# Nanobody edits against a Paenibacillus phage protein

Target, a phage protein from Paenibacillus: MGKLTDLDEAIFDYEGEHGRIPEKVIVSIKYFNELIKDPKARQAVILSHDGSLTIMGIPCEKKPKQTEDYIFE

Starting nanobody, numbered sequentially along its chain: QVQLVESGGGLVQAGGSLRLSCAASGNIFSKYIMGWYRQTPGSQRELVATIILNSGSYAGNTNYVDSVKGRFTISGDNAKNTVYLQMSSLKPEDTAVYYCNLRFRPKFSVYEYDYWGQGTQVTVSS

Structure prediction before any mutation:
Amino acid sequence: MGKLTDLDEAIFDYEGEHGRIPEKVIVSIKYFNELIKDPKARQAVILSHDGSLTIMGIPCEKKPKQTEDYIFE
Amino acid sequence: QVQLVESGGGLVQAGGSLRLSCAASGNIFSKYIMGWYRQTPGSQRELVATIILNSGSYAGNTNYVDSVKGRFTISGDNAKNTVYLQMSSLKPEDTAVYYCNLRFRPKFSVYEYDYWGQGTQVTVSS
Repeated sequence: MGKLTDLDEAIFDYEGEHGRIPEKVIVSIKYFNELIKDPKARQAVILSHDGSLTIMGIPCEKKPKQTEDYIFE
Repeated sequence: QVQLVESGGGLVQAGGSLRLSCAASGNIFSKYIMGWYRQTPGSQRELVATIILNSGSYAGNTNYVDSVKGRFTISGDNAKNTVYLQMSSLKPEDTAVYYCNLRFRPKFSVYEYDYWGQGTQVTVSS
């Protein structure tokens, strides 16, 4: 659960700084693959039949060449 | 439920100071964000300042909109469940209704609880 907890804390900090939750979370492939190894973290990830992906209800994209674990927009 | 009660607004001359207070009561969460927003007629509500709070501790991160940096300070009083906005070097363009806000999102949740005070008028005369 460490990976999901880290992301949740980062979203909270983002909200404190910006007064809103992020509109999008962009994750590295490495971070995403590590995140979904935890069954509880997988429950926070939703892939819809239209191909859209969310983490904790926030639109999410995987970016193959991103070095950062996650970036907020 | 959380109730927010603002106070401290009023009329002040440019260059003057005011301190706004927001007392929070009810079911206070372990970690949450309080902030001040302001609004003039015909405009969207603008973020002014935020502070991150833990259960009765106010030693959290603060953030400000650029237009008030160096002039406004947000702080908390653990004993009173109260946050303050100390406004200094006030300008006519600071004239607005100021609203206290409390936001909380349960861990790992998409749901956000969002509470607002009634607003307090600040008027800065030239």

All structures and binding outcomes here are predictions, with no affinity measurements behind them.

## 1. K107H + V110L

The starting nanobody, the initial reference, has no reliable placement on the target, so its CDR3 residues Lys107 and Val110 have no assignable contacts. What happens when they become histidine and leucine?

Result: Predicted binding is essentially unchanged, and the placement stays uncertain.

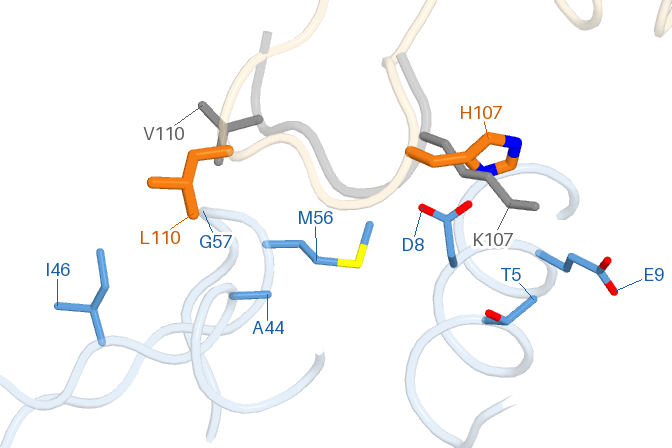
K107H + V110L near target Asp8, Met56 and Gly57, with old side chains gray, new ones orange and target residues blue. The close-ups each come from a single predicted structure, whose polar contacts are dashed; the discussion ignores those that don't recur across predictions.

## 2. N54R

Asn54 in CDR2 likewise has no established partner. Does a positively charged arginine change anything?

Result: The mutant performs about as well as the reference in silico, still without a defined binding mode.

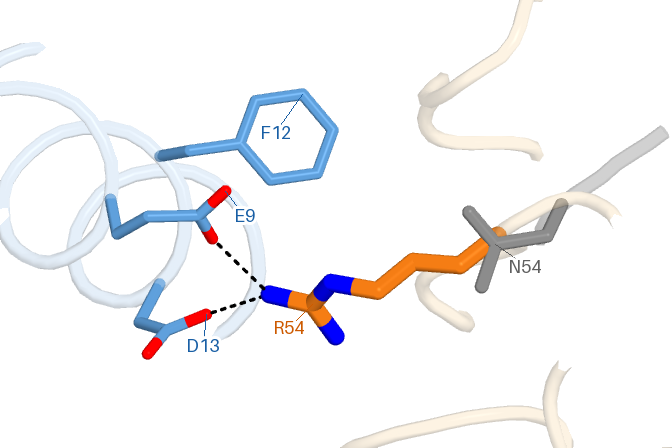
N54R with target Glu9, Phe12 and Asp13.

## 3. F108S

The contacts of Phe108 in CDR3 are also unresolved. How does a small, polar serine compare?

Result: The calculation disfavors it. Losing nonpolar surface may be the cost, but neither model is certain enough to show this.

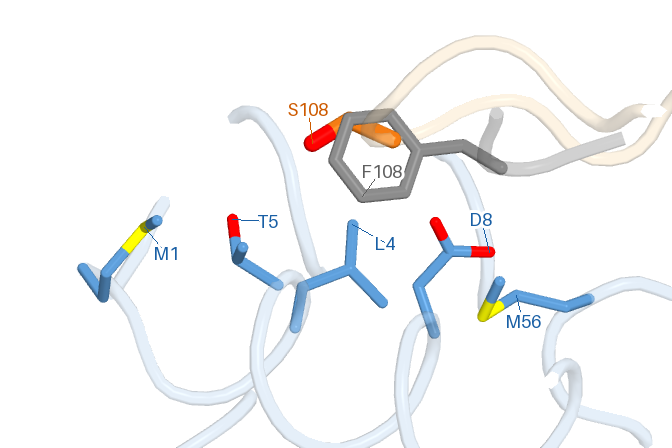
F108S with target Leu4, Thr5, Asp8 and Met56.

## 4. F108M

What if the same ring gives way to a flexible, nonpolar methionine?

Result: The calculation has no real preference, and Phe108 stays. The placement remains unclear, though the contrast with serine suggests that hydrophobic bulk counts.

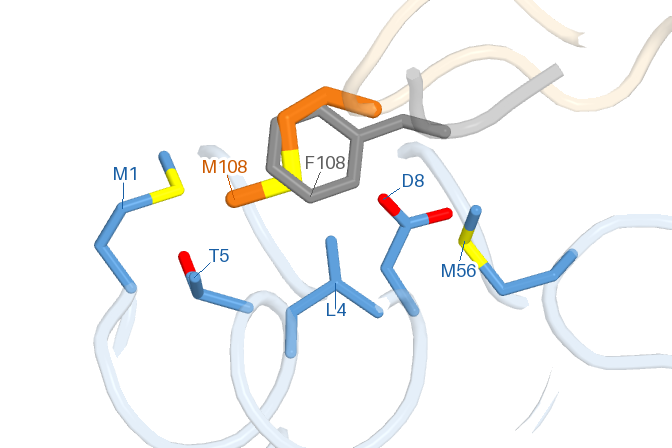
F108M with target Leu4, Thr5, Asp8 and Met56.

## 5. V110N

Val110 in CDR3 has no known contacts, and its side chain cannot hydrogen-bond. How does asparagine fare?

Result: This mutant is predicted to bind better and becomes the reference. The nanobody now docks convincingly, with Asn110 hydrogen-bonding to the backbone of target Gly57 and resting against Gly57 and Ile58. The amide probably supplies an anchor that a hydrocarbon side chain cannot.

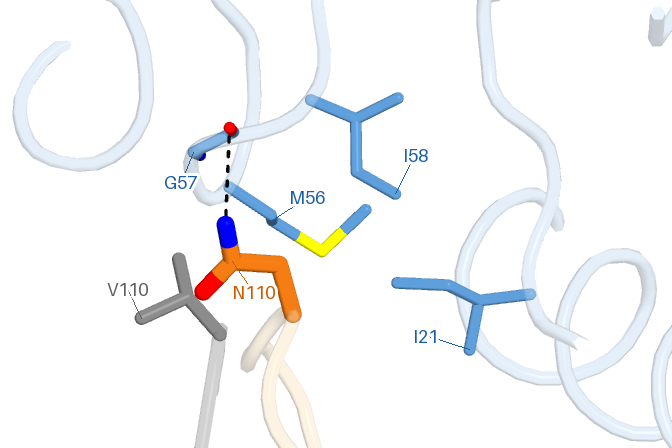
V110N with target Met56, Gly57 and Ile58.

## 6. Y32V + E112Y

Tyr32 in CDR1 grazes target Phe12. Glu112 in CDR3 lies against target Ile21, close to the like charge of Glu15. What do valine and tyrosine do here?

Result: The mutant is level with the reference in silico and is not kept. Both light contact with Phe12 and packing on Ile21 persist, and the charge clash disappears. Binder Tyr37 and Asn110 gain backbone hydrogen bonds to target Gly19 and Gln43, respectively. These contacts do not explain the lack of benefit.

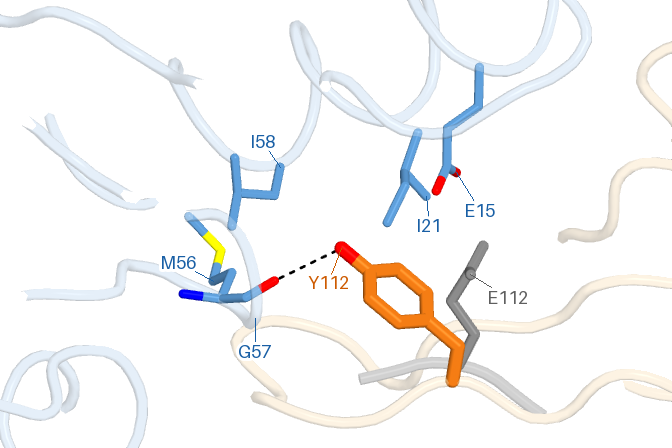
E112Y with target Glu15 and Ile21, the old binder laid onto the new pose.

## 7. F108Y + S109R

In CDR3, Phe108 sits against target Leu4, Asp8 and Met56, and its backbone hydrogen-bonds to Asp8. Ser109 only brushes Asp8 and Met56. What follows from adding a ring hydroxyl and a long, charged neighbor?

Result: The pair underperforms in silico, and the docking becomes unreliable. Either edit could be disturbing this part of the loop.

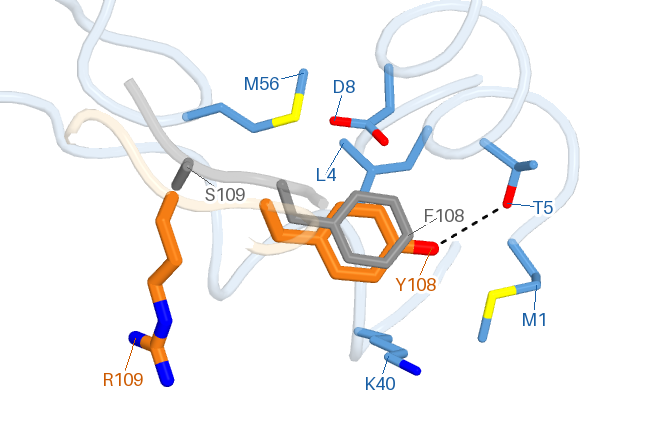
F108Y + S109R with target Leu4, Asp8 and Met56.

## 8. R105N

Arg105 in CDR3 forms salt bridges with target Asp8 and Glu15, hydrogen-bonds to the Asp8 backbone and leans on Ile11 and Glu15. Can asparagine take its place?

Result: The mutant is expected to be a much weaker binder, with no dependable placement. A short, neutral amide presumably lacks the reach and charge to link the two acids.

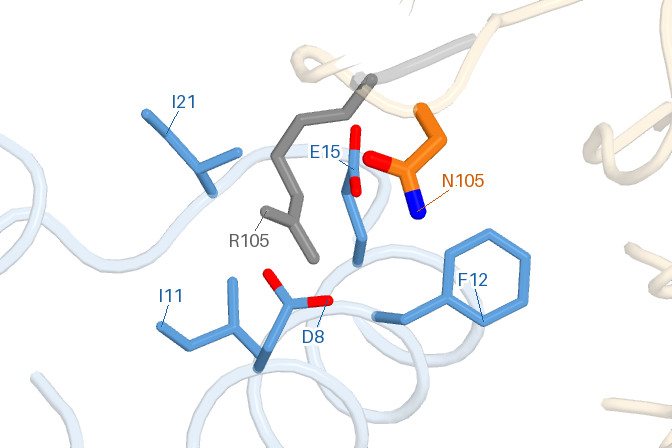
R105N with target Asp8, Ile11 and Glu15, the mutant laid onto the earlier design's pose.

## 9. R105Y + F108V

Binder Arg105 bridges target Asp8 and Glu15, while Phe108 covers Leu4 and Met56. How do tyrosine and valine serve in these roles?

Result: The calculation strongly disfavors them, and the binding mode is lost. The mutant gives up both a positive charge and nonpolar bulk, and their costs cannot be separated.

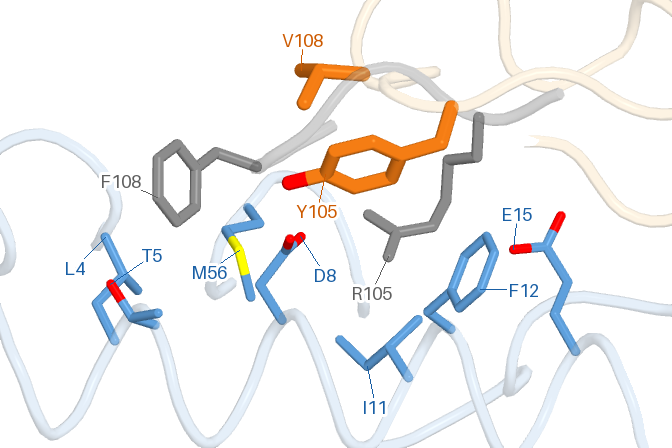
R105Y + F108V with target Leu4, Asp8, Glu15 and Met56, the mutant laid onto the earlier design's pose.

## 10. K31R + Y32F

In CDR1, Lys31 rests on target Phe12 and Tyr32 skims it. What effect do two conservative swaps have?

Result: The mutant outperforms the reference in silico and replaces it. Arg31 keeps the Phe12 contact and adds a salt bridge to target Asp8, while Phe32 remains peripheral. Binder Arg105 trades target Asp8 and Ile11 for a hydrogen bond to the Met56 backbone. Binder Tyr37 bonds to the target's Gly19 backbone, and Ile52 meets its Gly16. The new salt bridge plausibly helps, although neither edit is tested alone.

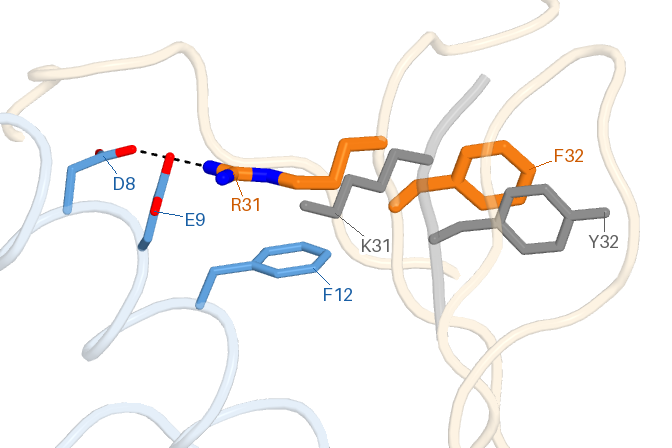
K31R + Y32F with target Asp8, Glu9 and Phe12.

## 11. R105L

Binder Arg105 now makes just a hydrogen bond to the backbone of target Met56. Will leucine do instead?

Result: It is a far poorer predicted binder and no longer docks reliably. Like asparagine and tyrosine, leucine is uncharged, which suggests that a long, positive side chain matters near this acidic surface even when its modelled partners shift.

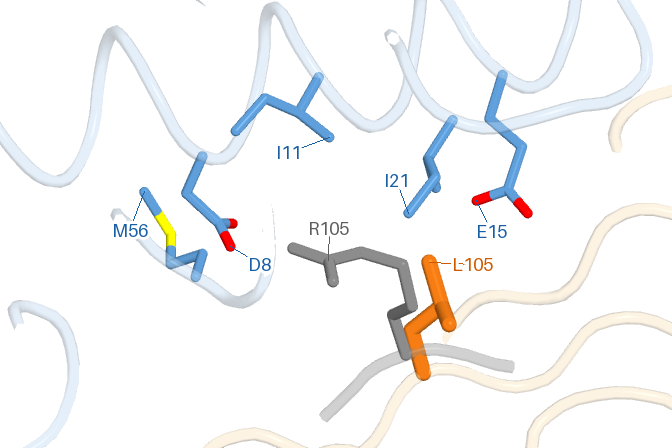
R105L with target Asp8, Glu15 and Met56, the mutant laid onto the earlier design's pose.

## 12. F108N

Binder Phe108 now nestles among target Leu4, Thr5, Asp8, Lys40 and Gln43, its backbone still bonded to Asp8. How does asparagine compare?

Result: The mutant is predicted to bind much worse. Asn108 retains the backbone bond but packs only against Leu4. The site appears to need a large nonpolar side chain, consistent with the earlier serine and methionine results.

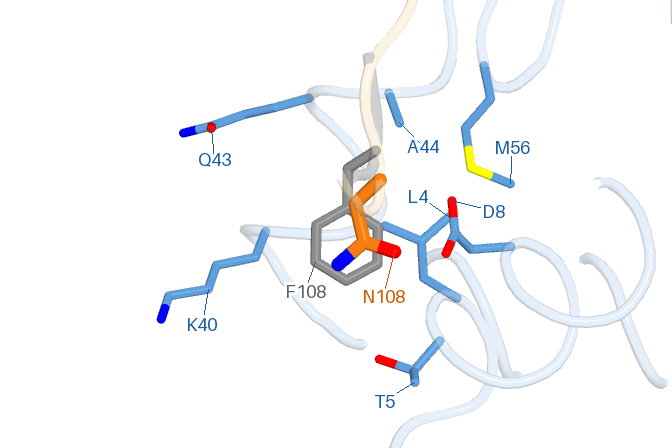
F108N with target Leu4, Thr5, Asp8, Lys40 and Gln43.

## 13. S109E

Ser109 in CDR3 makes only glancing contact with target Met56. What does a negative charge do here?

Result: The mutant underperforms in silico. Glu109 brushes target Asp8 and Met56. Binder Arg105 swings back from Met56 to Asp8 and Ile11, while Tyr37 and Ile52 lose their holds on target Gly19 and Gly16. Repulsion from Asp8 could contribute, but the contact is too faint to settle the cause.

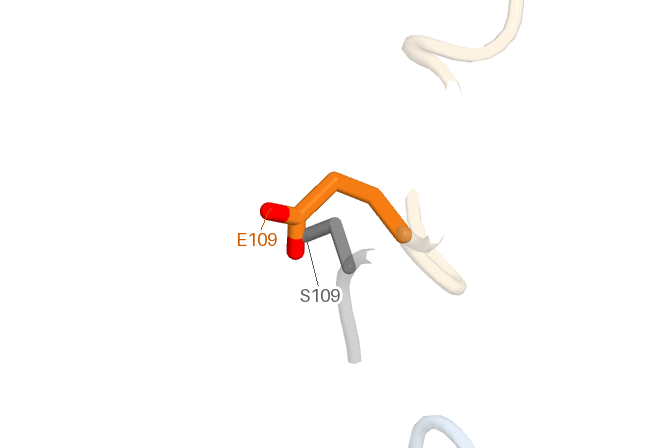
S109E, with no target residue close enough to be drawn.

## 14. I52N

Ile52 in CDR2 lies against target Phe12 and Gly16. How does a polar side chain of similar size fare?

Result: The calculation favors it, making this mutant the reference. Asn52 touches the same residues, and binder Tyr37 loses its bond to target Gly19. An amide may suit the exposed backbone around a glycine, but the contacts do not account for the gain.

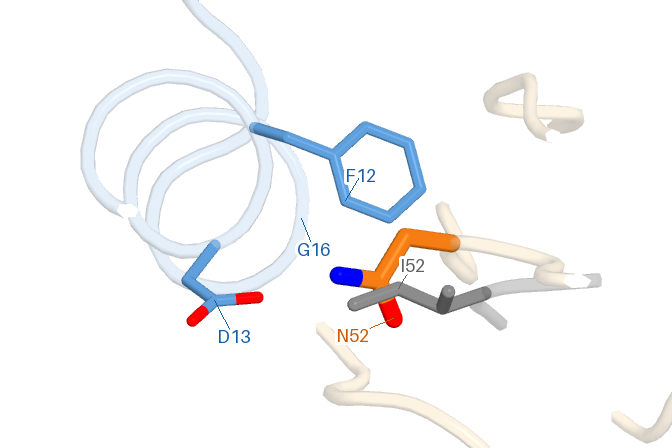
I52N with target Phe12, Asp13 and Gly16.

## 15. N54R + F104W

Neither Asn54 in CDR2 nor Phe104 in CDR3 touches the target consistently. What happens when both grow larger?

Result: A stronger binder is expected, and both edits carry forward. Arg54 forms a salt bridge with target Glu9, as does binder Arg31, while Trp104 has no lasting contact. Charge pairing is the likelier cause, though tryptophan may contribute. N54R alone made no difference in mutant 2, perhaps because that nanobody lacked a settled placement.

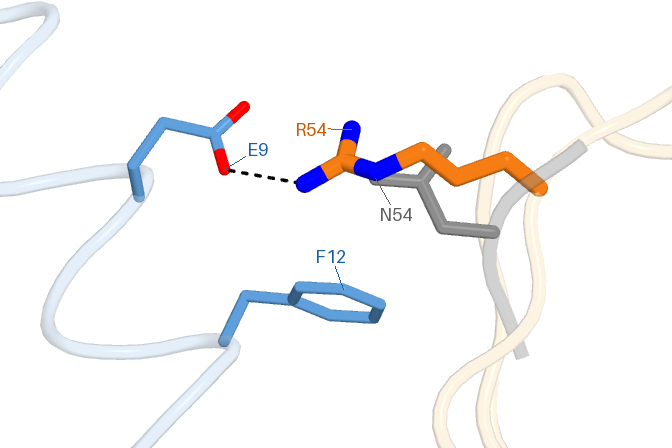
N54R with target Glu9 and Phe12.

## 16. K107P + Y111E

In CDR3, Lys107 lightly touches target Thr5, Asp8 and Gln43, and Tyr111 has no consistent partner. What do proline and glutamate bring?

Result: The mutant is a better predicted binder and becomes the reference. Pro107 just grazes target Asp8, and Glu111 makes no stable contact. Binder Arg105 gains a salt bridge to target Glu15, Phe108 exchanges target Lys40 for Met56, and the Asn110 side chain gives up its bonds to the Gln43 and Met56 backbones. The effect seems indirect, perhaps through proline stiffening the loop, but neither edit is isolated.

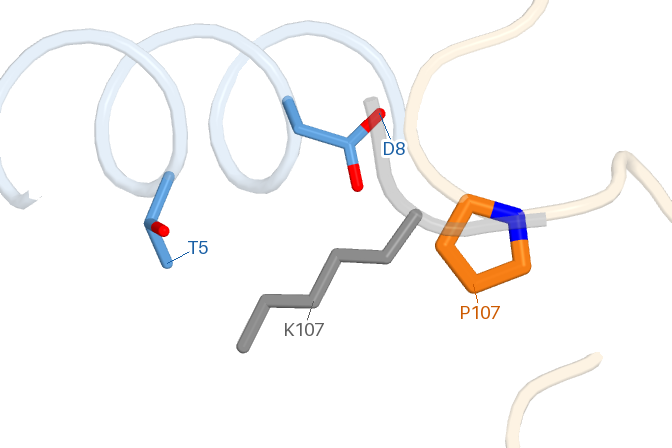
K107P with target Thr5 and Asp8.

## What the target wants from a binder

The best design carries K31R + Y32F + I52N + N54R + F104W + K107P + V110N + Y111E. It has a confidently modelled interface and is predicted to bind far better than the start.

Final sequence: QVQLVESGGGLVQAGGSLRLSCAASGNIFSRFIMGWYRQTPGSQRELVATINLRSGSYAGNTNYVDSVKGRFTISGDNAKNTVYLQMSSLKPEDTAVYYCNLRWRPPFSNEEYDYWGQGTQVTVSS

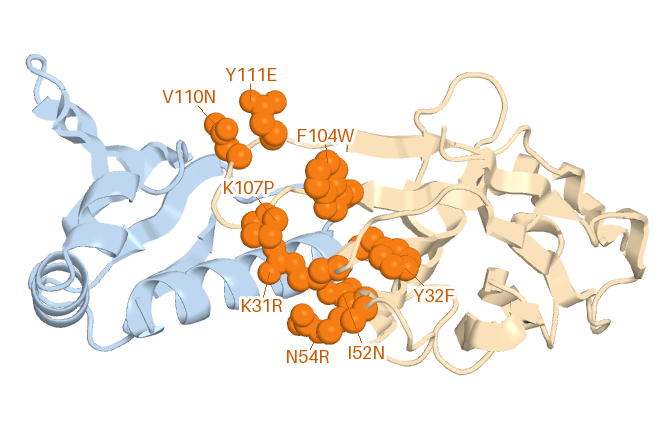
The final complex, with the target pale blue, the binder pale orange and side chains that differ from the start as orange spheres.

The predictions favor arginines facing the target's acidic helix. Binder Arg105 spans Asp8 and Glu15, Arg31 pairs with Asp8 and Glu9, and Arg54 with Glu9. Arg103, never edited, also pairs with Glu15.

They also favor a large nonpolar side chain at binder position 108, covering target Leu4, Thr5 and Met56, and small polar groups facing exposed backbone. In the final model, binder Asn110 hydrogen-bonds to the backbone of target Gly57, Asn52 to that of Phe12, and the unedited Thr50 and Asn63 to that of Gly16. Binder Arg31, Ile33 and Asn52 together cover the target's Phe12.

The calculations argue most strongly against an uncharged residue at binder position 105 or a small polar one at 108, and also disfavor glutamate at 109. Phe32, Trp104, Pro107 and Glu111 enter only in paired edits and barely meet the target, if at all, so their individual value remains open.